# Tuning a minibinder against Veillonella ribulose-phosphate 3-epimerase

The target is ribulose-phosphate 3-epimerase from Veillonella, an enzyme of the pentose phosphate pathway. The site is a patch of helices and loops near the C-terminal end of its sequence, and the binder is an 89-residue helical miniprotein.

Target sequence: MLESKISASLMCANLLTIEKDVRELEAAGVDYMHIDIMDGLFVPNIMLNNLFIEAVRSITKLPFDIHLMVMNPETKLDWFDIREGDFVSIHYESTSNVLGSLQLIEEKGAKAAVALSPATPIEILSYLLKNLSMVNIMAVNPGFAGRTMVPMTLQKLTDTRKFLDARGYHHISIEVDGNVSPENAPLMRQAGADMFVGGSSGLFCKDTSINTNVELFRKLIL

Starting binder: DDDDKKRKRRKKLQQLFKQFFILARVFFEAYANGDKELAKAVFRMLVRVYRKIDKAADDDDDDDDDEFDEVSREFLIAYAFVKALEEEN

Structure prediction before any mutation:
């Protein structure tokens, strides 16, 4: 199994104290800052933007995990401060030019990734594998924090790991996003996930510090 | 239909057992290492999973009695450890 990584969902942080939260997350040892970009067309929500990306870049040197929940992402990649070492994921469902979009991400020096909404079958990956560093499996319908995990998530993670391994792509990461809680995370790990988007269910809990939550997650996803 | 409900409940209960034992392992390790804040945080999660197990097991036959007994034993030990941690203050 690939070494596990924690990607901290900044849309779940306290925006009034974002600098403090980012510094605490980095000190606690998260691997990526997860940035959700939403355009109100692909999902019924409008969320973070490049000004936010630039602000967080000024606080931390950690690579970003940029999740583009936008229609036609291939025309919008230049809007964002994308850097070497970042993951940039697009939704398969958001464009007719998925392969070209992944190639554009790679041309920027970033790690190209595709996100799959819950109903999207994993077989669509068949002709994308050479241009993929990661597959993001949505455990909830995209666009909102705090939703419950859809029942098929664990099986889909297992099927995805099996699909990639059977084709010799052991190195492609599987990210799980949505309701990644202490209760669910070890099951998601055992199913084959190796990147974990920690949000309101995991890293940003009312009664527990960021440091304690990251420590707990690290132990649960070994 | 009745068989389908029983099968789904058993699958849910087995998943809950797995979640409980994984969390319990982290709890006992944290306790052994003296990490009081982590141990208390994990215990709150053990309580939530234990309650779900207890509720799900009320409608079940003898099939899961051994695992439920083990869960109950480990929960009681974890509870005693947390009470000892609280008394040290």
């Amino acid at each position: 199994m690939l070494e596990s990584k924690i990607s901290a969902s900044l849309m779940c942080a306290n925006l009034l104290t974002i600098e403090k939260d980012v510094r605490e997350l980095e000190a606690a040892g998260v691997d990526y800052m997860h940035i959700d970009i939403m355009d109100g067309l692909f999902v019924p929500n409008i969320m973070l933007n490049n000004l936010f990306i630039e602000a967080v870049r000024s606080i931390t040197k950690l690579p970003f995990d940029i999740h583009l929940m936008v229609m036609n992402p291939e025309t919008k990649l230049d809007w964002f401060d994308i850097r070497e070492g970042d993951f940039v994921s697009i939704h398969y469902e958001s464009t007719s030019n998925v392969l070209g979009s992944l190639q554009l991400i790679e041309e920027k020096g970033a790690k190209a990734a595709v996100a799959l909404s819950p109903a999207t079958p994993i077989e669509i990956l068949s002709y994308l594998l050479k241009n993929l560093s990661m597959v993001n499996i949505m455990a909830v319908n995209p666009g909102f924090a705090g939703r419950t995990m859809v029942p098929m998530t664990l099986q889909k993670l297992t099927d995805t790991r099996k699909f990639l391994d059977a084709r010799g792509y052991h190195h492609i990461s599987i990210e799980v996003d949505g309701n990644v809680s202490p209760e669910n995370a070890p099951l998601m790990r055992q199913a084959g996930a190796d990147m974990f988007v920690g949000g309101s269910s995991g890293l940003f809990c009312k009664d527990t510090s960021i440091n304690t939550n990251v420590e707990l997650f690290r132990k649960l996803i070994l | 239909d009745d068989d389908d409900k029983k099968r789904k409940r058993r699958k849910k209960l087995q998943q809950l057992f797995k979640q409980f034992f994984i969390l319990a392992r982290v709890f006992f390790e944290a306790y052994a290492n003296g990490d009081k804040e982590l141990a208390k945080a994990v215990f709150r999660m053990l309580v939530r999973v234990y309650r779900k197990i207890d509720k799900a097991a009320d409608d079940d036959d003898d099939d899961d009695d051994d695992e439920f007994d083990e869960v109950s034993r480990e929960f009681l030990i974890a509870y005693a450890f947390v009470k000892a941690l609280e008394e040290e203050n």

All structures and outcomes here are unverified predictions from a structural model, not measurements. Each step changes the binder and is compared with the current lead, initially the starting design.

## Step 1: p.Glu37His and p.Leu38Glu

In the binder's second helix, Glu37 grazes target Thr212, while Leu38 rests against target Glu215, Leu216 and Lys219. With p.Glu37His and p.Leu38Glu, predicted binding worsens, and the start remains the lead.

The model cannot place this binder reliably, so there are no new contacts to read. Putting a carboxylate beside the target's greasy Leu216 and acidic Glu215 is a plausible cost, though the histidine may contribute.

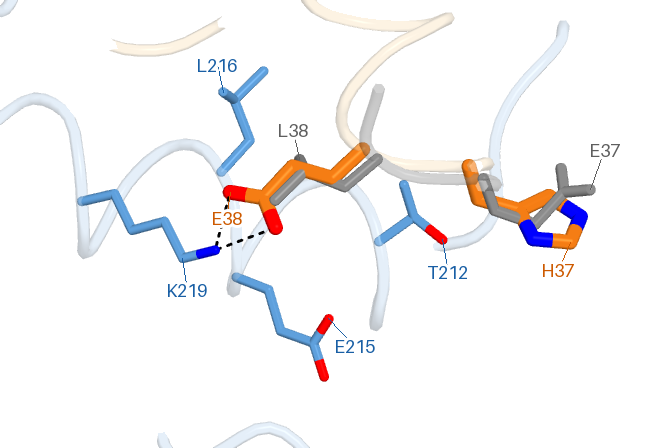
p.Leu38Glu and p.Glu37His by target Thr212, Glu215, Leu216 and Lys219, with old side chains gray, new ones orange and target residues blue. Only one of the repeated predictions is pictured each time, with dashes for its possible hydrogen bonds; a bond that most other predictions lack is treated as absent in the text.

## Step 2: p.Val26Leu and p.Arg44Phe

Val26, in the binder's first helix, touches target Leu220, and Arg44, in the second, hydrogen-bonds to target Thr208. Should the binder carry p.Val26Leu and p.Arg44Phe, its affinity is expected to fall, so both are dropped.

Again, no trustworthy pose emerges. Phenylalanine cannot make arginine's hydrogen bond, and leucine may crowd a spot that fits valine; either could be responsible.

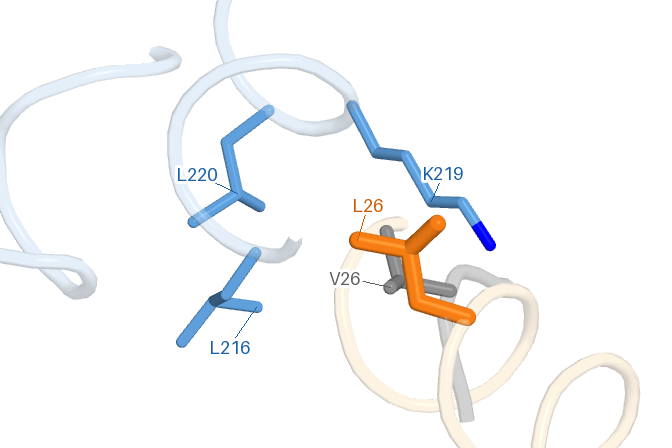
p.Val26Leu with target Leu216, Lys219 and Leu220.

## Step 3: p.Ile22Leu and p.Val42Pro

The binder's Ile22 (first helix) sits on target Pro186, and its Val42 (second helix) on target Leu216. The predicted outcome of p.Ile22Leu with p.Val42Pro is a loss, and the lead is unchanged.

The binder's placement is uncertain. Proline lacks the backbone NH that a helix needs, making it the likelier culprit, but the leucine is not tested alone.

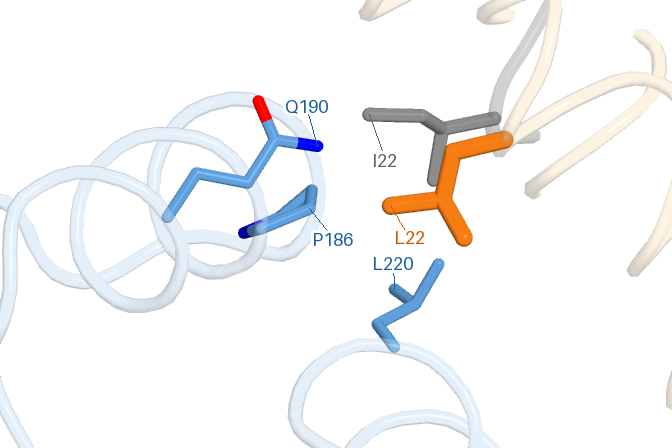
p.Ile22Leu with target Pro186, Gln190 and Leu220.

## Step 4: p.Ile22Ser

Here p.Ile22Ser alone shrinks the binder side chain lying on target Pro186. Modelled binding improves greatly, and this becomes the current lead.

Serine still touches the proline. Binder Arg25 gains a hydrogen bond to the backbone of target Lys219, and binder Val26 and Glu37 settle against target Leu216 and Thr212 respectively. Binder Lys18 gives up its hydrogen bond to target Gln190. The spread of new contacts suggests that bulky isoleucine holds the helices off the surface, whereas serine lets them seat.

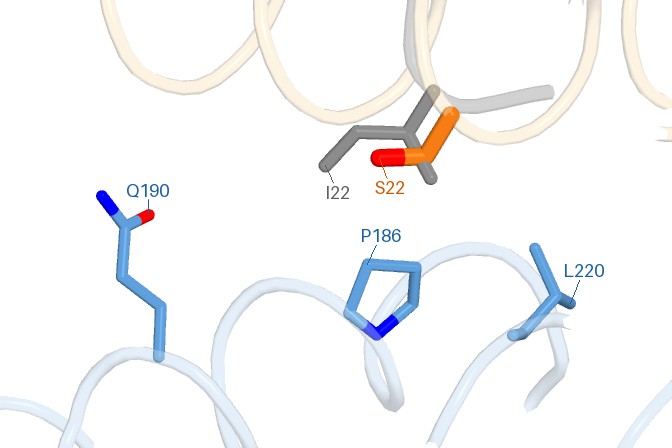
p.Ile22Ser with target Pro186, Gln190 and Leu220.

## Step 5: p.Met45His

Met45, in the binder's second helix, lies against target Pro182, Glu183 and Leu216. Should the binder carry p.Met45His, its predicted affinity rises, so the histidine joins the lead.

The ring keeps contact with target Pro182 and Glu183 and hydrogen-bonds to the latter, which binder Val49 now touches too. Some packing is lost: binder positions 45 and 26 leave target Leu216, and 37 and 38 ease off target Thr212. Giving the carboxylate a polar partner, which methionine cannot do, probably outweighs this.

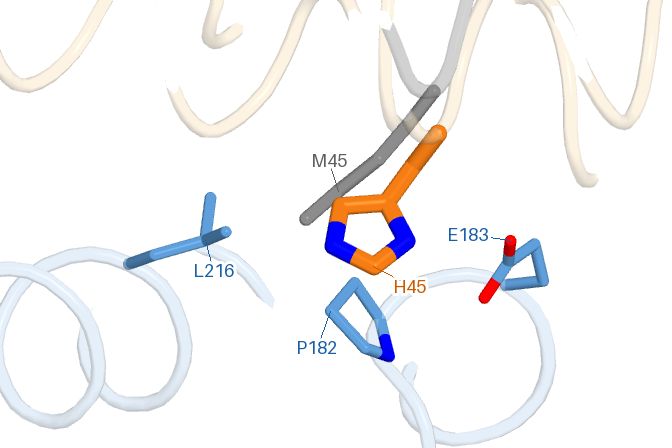
p.Met45His with target Pro182, Glu183 and Leu216.

## Step 6: p.Glu37Gln and p.Ala41Leu

Binder Glu37 only brushes target Thr212, and Ala41, a helical turn along, scarcely reaches target Thr208 and Thr212. The computed result of p.Glu37Gln with p.Ala41Leu is an improvement, and both carry forward.

Gln37 hydrogen-bonds to target Thr212, while Leu41 nestles among target Thr208, Thr212, Asn213 and Leu216. Leucine seems to fill space that alanine leaves empty, although this step cannot divide the credit.

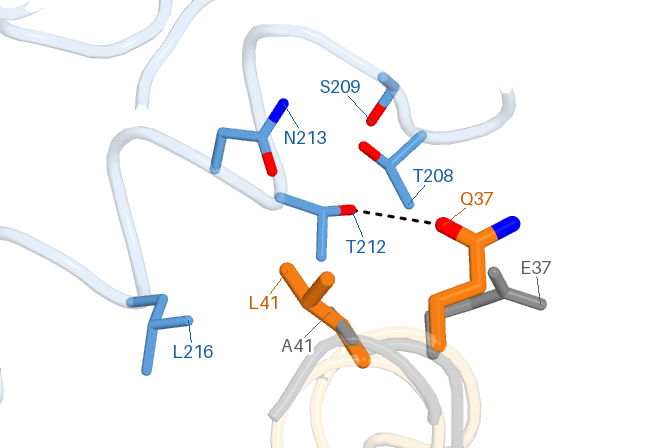
p.Ala41Leu and p.Glu37Gln with target Thr208, Ser209, Thr212, Asn213 and Leu216.

## Step 7: p.Leu23Ile and p.Leu41Ile

Leu23, in the binder's first helix, contacts target Pro182 and Leu220; Leu41 meets target Thr208, Thr212, Asn213 and Leu216. With p.Leu23Ile and p.Leu41Ile, predicted binding weakens, so the lead keeps its leucines.

Ile23 trades its partners for target Glu183, and Ile41 retains only the threonines. Isoleucine branches closer to the backbone, so despite equal size it probably reaches the hydrophobic surface less well at one or both positions.

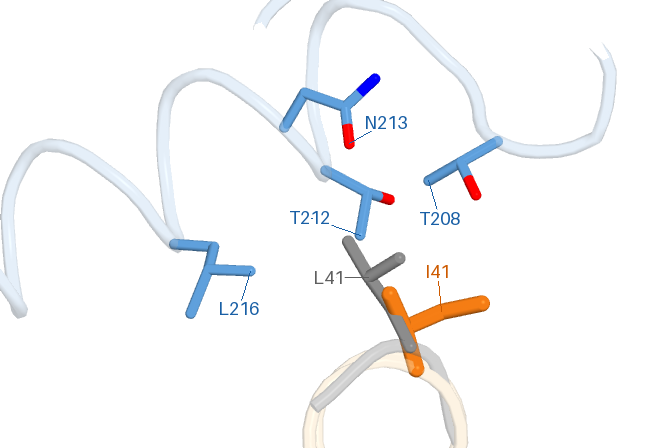
p.Leu41Ile with target Thr208, Thr212, Asn213 and Leu216.

## Step 8: p.Gln15Asn and p.Lys18Val

In the binder's first helix, Gln15 and Lys18 both lean on target Leu187, with the lysine also touching target Gln190. Given p.Gln15Asn and p.Lys18Val, affinity is expected to rise, and the pair enters the lead.

Both shorter residues still touch target Leu187, while the Gln190 contact disappears. No added contact explains the gain. Compact side chains may cover the leucine with less flexibility to lose on binding, but neither change is isolated.

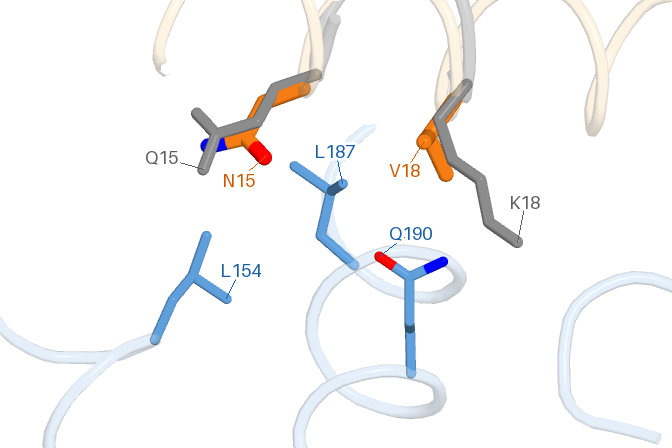
p.Lys18Val and p.Gln15Asn with target Leu154, Leu187 and Gln190.

## Step 9: p.Asn33Glu and p.Ala80Pro

Neither Asn33 (first binder helix) nor Ala80 (third) has a steady target contact. The predicted effect of p.Asn33Glu with p.Ala80Pro is a loss, and neither is kept.

Glu33 just skims target Lys219, and Pro80 stays clear of the interface. Proline may disturb the third helix and with it the fold, though the contacts do not show this.

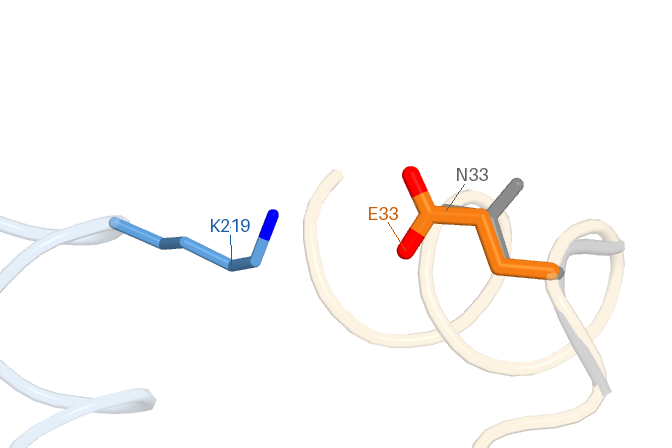
p.Asn33Glu with target Lys219.

## Step 10: p.Gln37Glu and p.Asp58Ala

In the current lead, binder Gln37 now only grazes target Thr212, and Asp58, further along the same helix, has no lasting contact. With p.Gln37Glu and p.Asp58Ala, modelled binding roughly holds, and the lead stands.

Glu37 lies against target Thr212 and hydrogen-bonds to it, while Ala58 remains off the interface. The added bond may merely repay the cost of stripping water from a carboxylate.

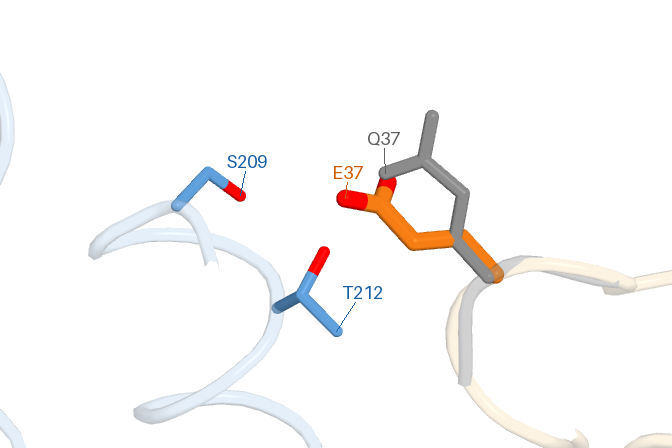
p.Gln37Glu with target Ser209 and Thr212.

## Step 11: p.Tyr79Phe

Tyr79, in the binder's third helix, makes no steady contact with the target. Should the binder carry p.Tyr79Phe, its predicted affinity falls, so tyrosine stays.

Phenylalanine makes no steady contact either, leaving the loss unexplained by the interface. The hydroxyl might help support the binder's own structure.

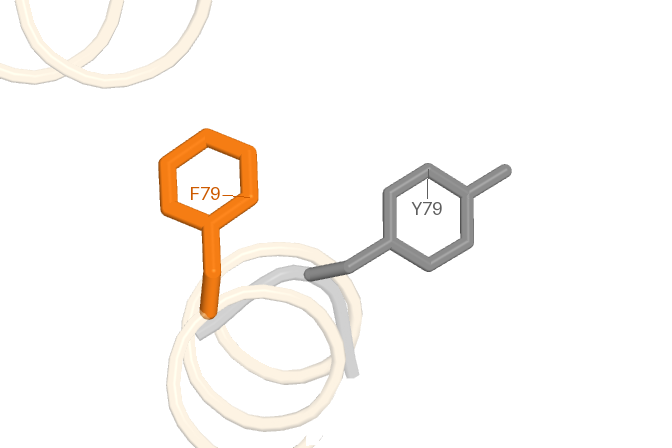
p.Tyr79Phe, with the old binder laid onto the new pose and no target residue close enough to draw.

## Step 12: p.Asp35Asn and p.Asp59Leu

Both binder residues sit in loops: Asp35 near the like charge of target Glu215, and Asp59 without a stable target partner. The computed outcome of p.Asp35Asn with p.Asp59Leu is essentially no change, so neither is adopted.

Asn35 replaces the repulsion with a hydrogen bond to target Glu215, and Leu59 gains no contact. Perhaps water already screens the charges, or the leucine offsets a small gain.

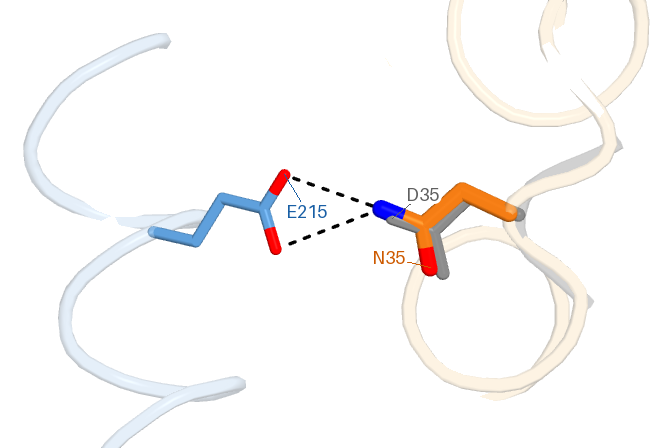
p.Asp35Asn with target Glu215.

## Step 13: p.Gln37Glu

This time p.Gln37Glu comes alone, replacing the binder glutamine that brushes target Thr212. Predicted binding stays about level, and the lead keeps glutamine.

Glutamate rests on target Thr212 and hydrogen-bonds both to it and to the backbone of target Ser209, without a net benefit. Since amide and acid fare alike here, p.Ala41Leu is probably the main source of the gain in step 6.

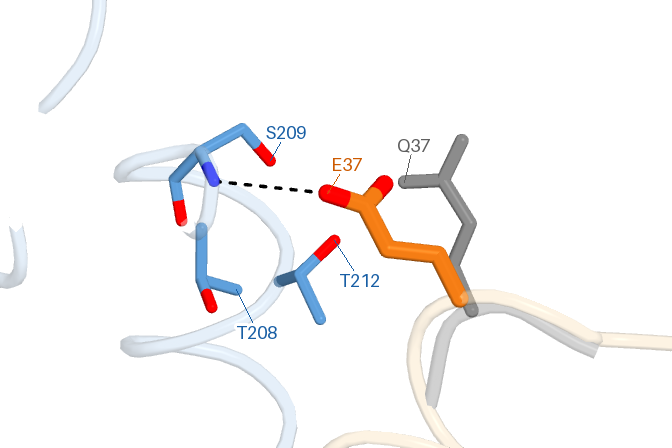
p.Gln37Glu with target Thr208, Ser209 and Thr212.

## Step 14: p.Val18Thr and p.Leu23Met

Binder Val18 covers target Leu187, and binder Leu23 spans target Pro182 and Leu220. With p.Val18Thr and p.Leu23Met, affinity is expected to drop, and both are discarded.

Thr18 keeps its contact but brings a hydroxyl to a greasy neighbor. Met23 touches target Pro182 and Glu183 but loses Leu220, and binder Val49 slips off Glu183. Isoleucine at 23 also loses target Leu220, hinting that this contact matters, though both variants come with a second change.

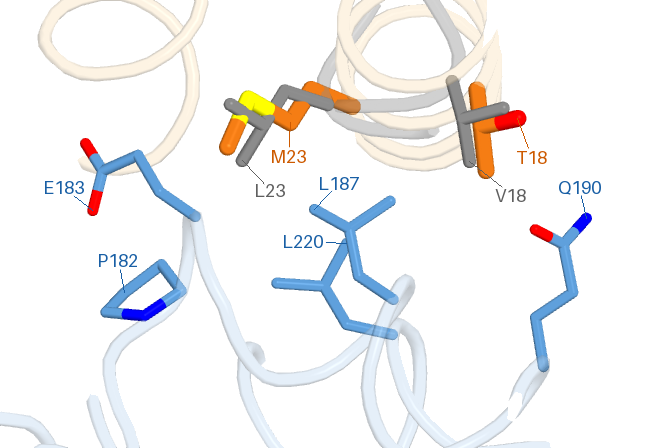
p.Leu23Met and p.Val18Thr with target Pro182, Glu183, Leu187, Gln190 and Leu220.

## Step 15: p.His45Glu

Binder His45 rests on target Pro182 and Glu183, hydrogen-bonding to the latter. The predicted consequence of p.His45Glu is a large loss, so histidine stays.

Glu45 touches only target Pro182. Binder Lys52 gains a salt bridge to target Glu183, but binder Leu23 leaves Pro182 and binder Arg44 loses its hydrogen bond to target Thr208. Repulsion from Glu183 fits the whole series at position 45: a hydrogen-bond donor fares best, neutral methionine less well, and an acid poorly.

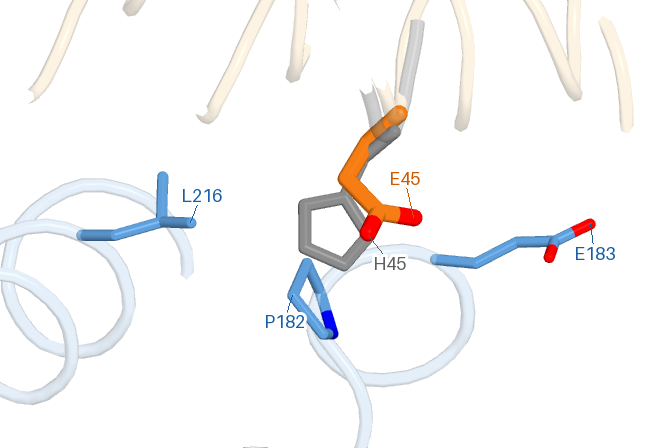
p.His45Glu with target Pro182, Glu183 and Leu216.

## What this target wants

The best design is the lead from step 8, carrying p.Gln15Asn, p.Lys18Val, p.Ile22Ser, p.Glu37Gln, p.Ala41Leu and p.Met45His. It is predicted to bind far better than the start, with a confidently modelled interface.

Final binder: DDDDKKRKRRKKLQNLFVQFFSLARVFFEAYANGDKQLAKLVFRHLVRVYRKIDKAADDDDDDDDDEFDEVSREFLIAYAFVKALEEEN

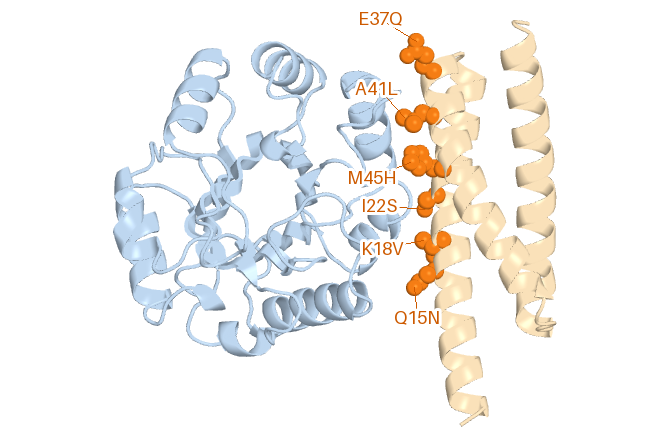
The whole final complex, with the target pale blue, the binder pale orange and side chains that differ from the start as orange spheres.

The binder's first two helices carry the interface. The predictions most clearly favor a small residue at binder position 22, over target Pro186, and a hydrogen-bond donor such as histidine at 45, facing target Glu183. That glutamate also engages binder Gln19 and Arg48, while binder Arg44 bonds to target Asp207 and Thr208.

With less certainty, since these changes come in pairs, the predictions favor leucines at binder positions 23, 38 and 41, which join Val26 and Val42 in covering the patch around target Leu216 and Leu220. They also favor compact Asn15 and Val18 over target Leu187. Extra hydrogen bonds from binder positions 35 and 37 bring no clear predicted benefit.

They argue against bulk at binder position 22, an acid at 45 and removing the hydroxyl of binder Tyr79, and more tentatively against charge at 38 or proline within a helix.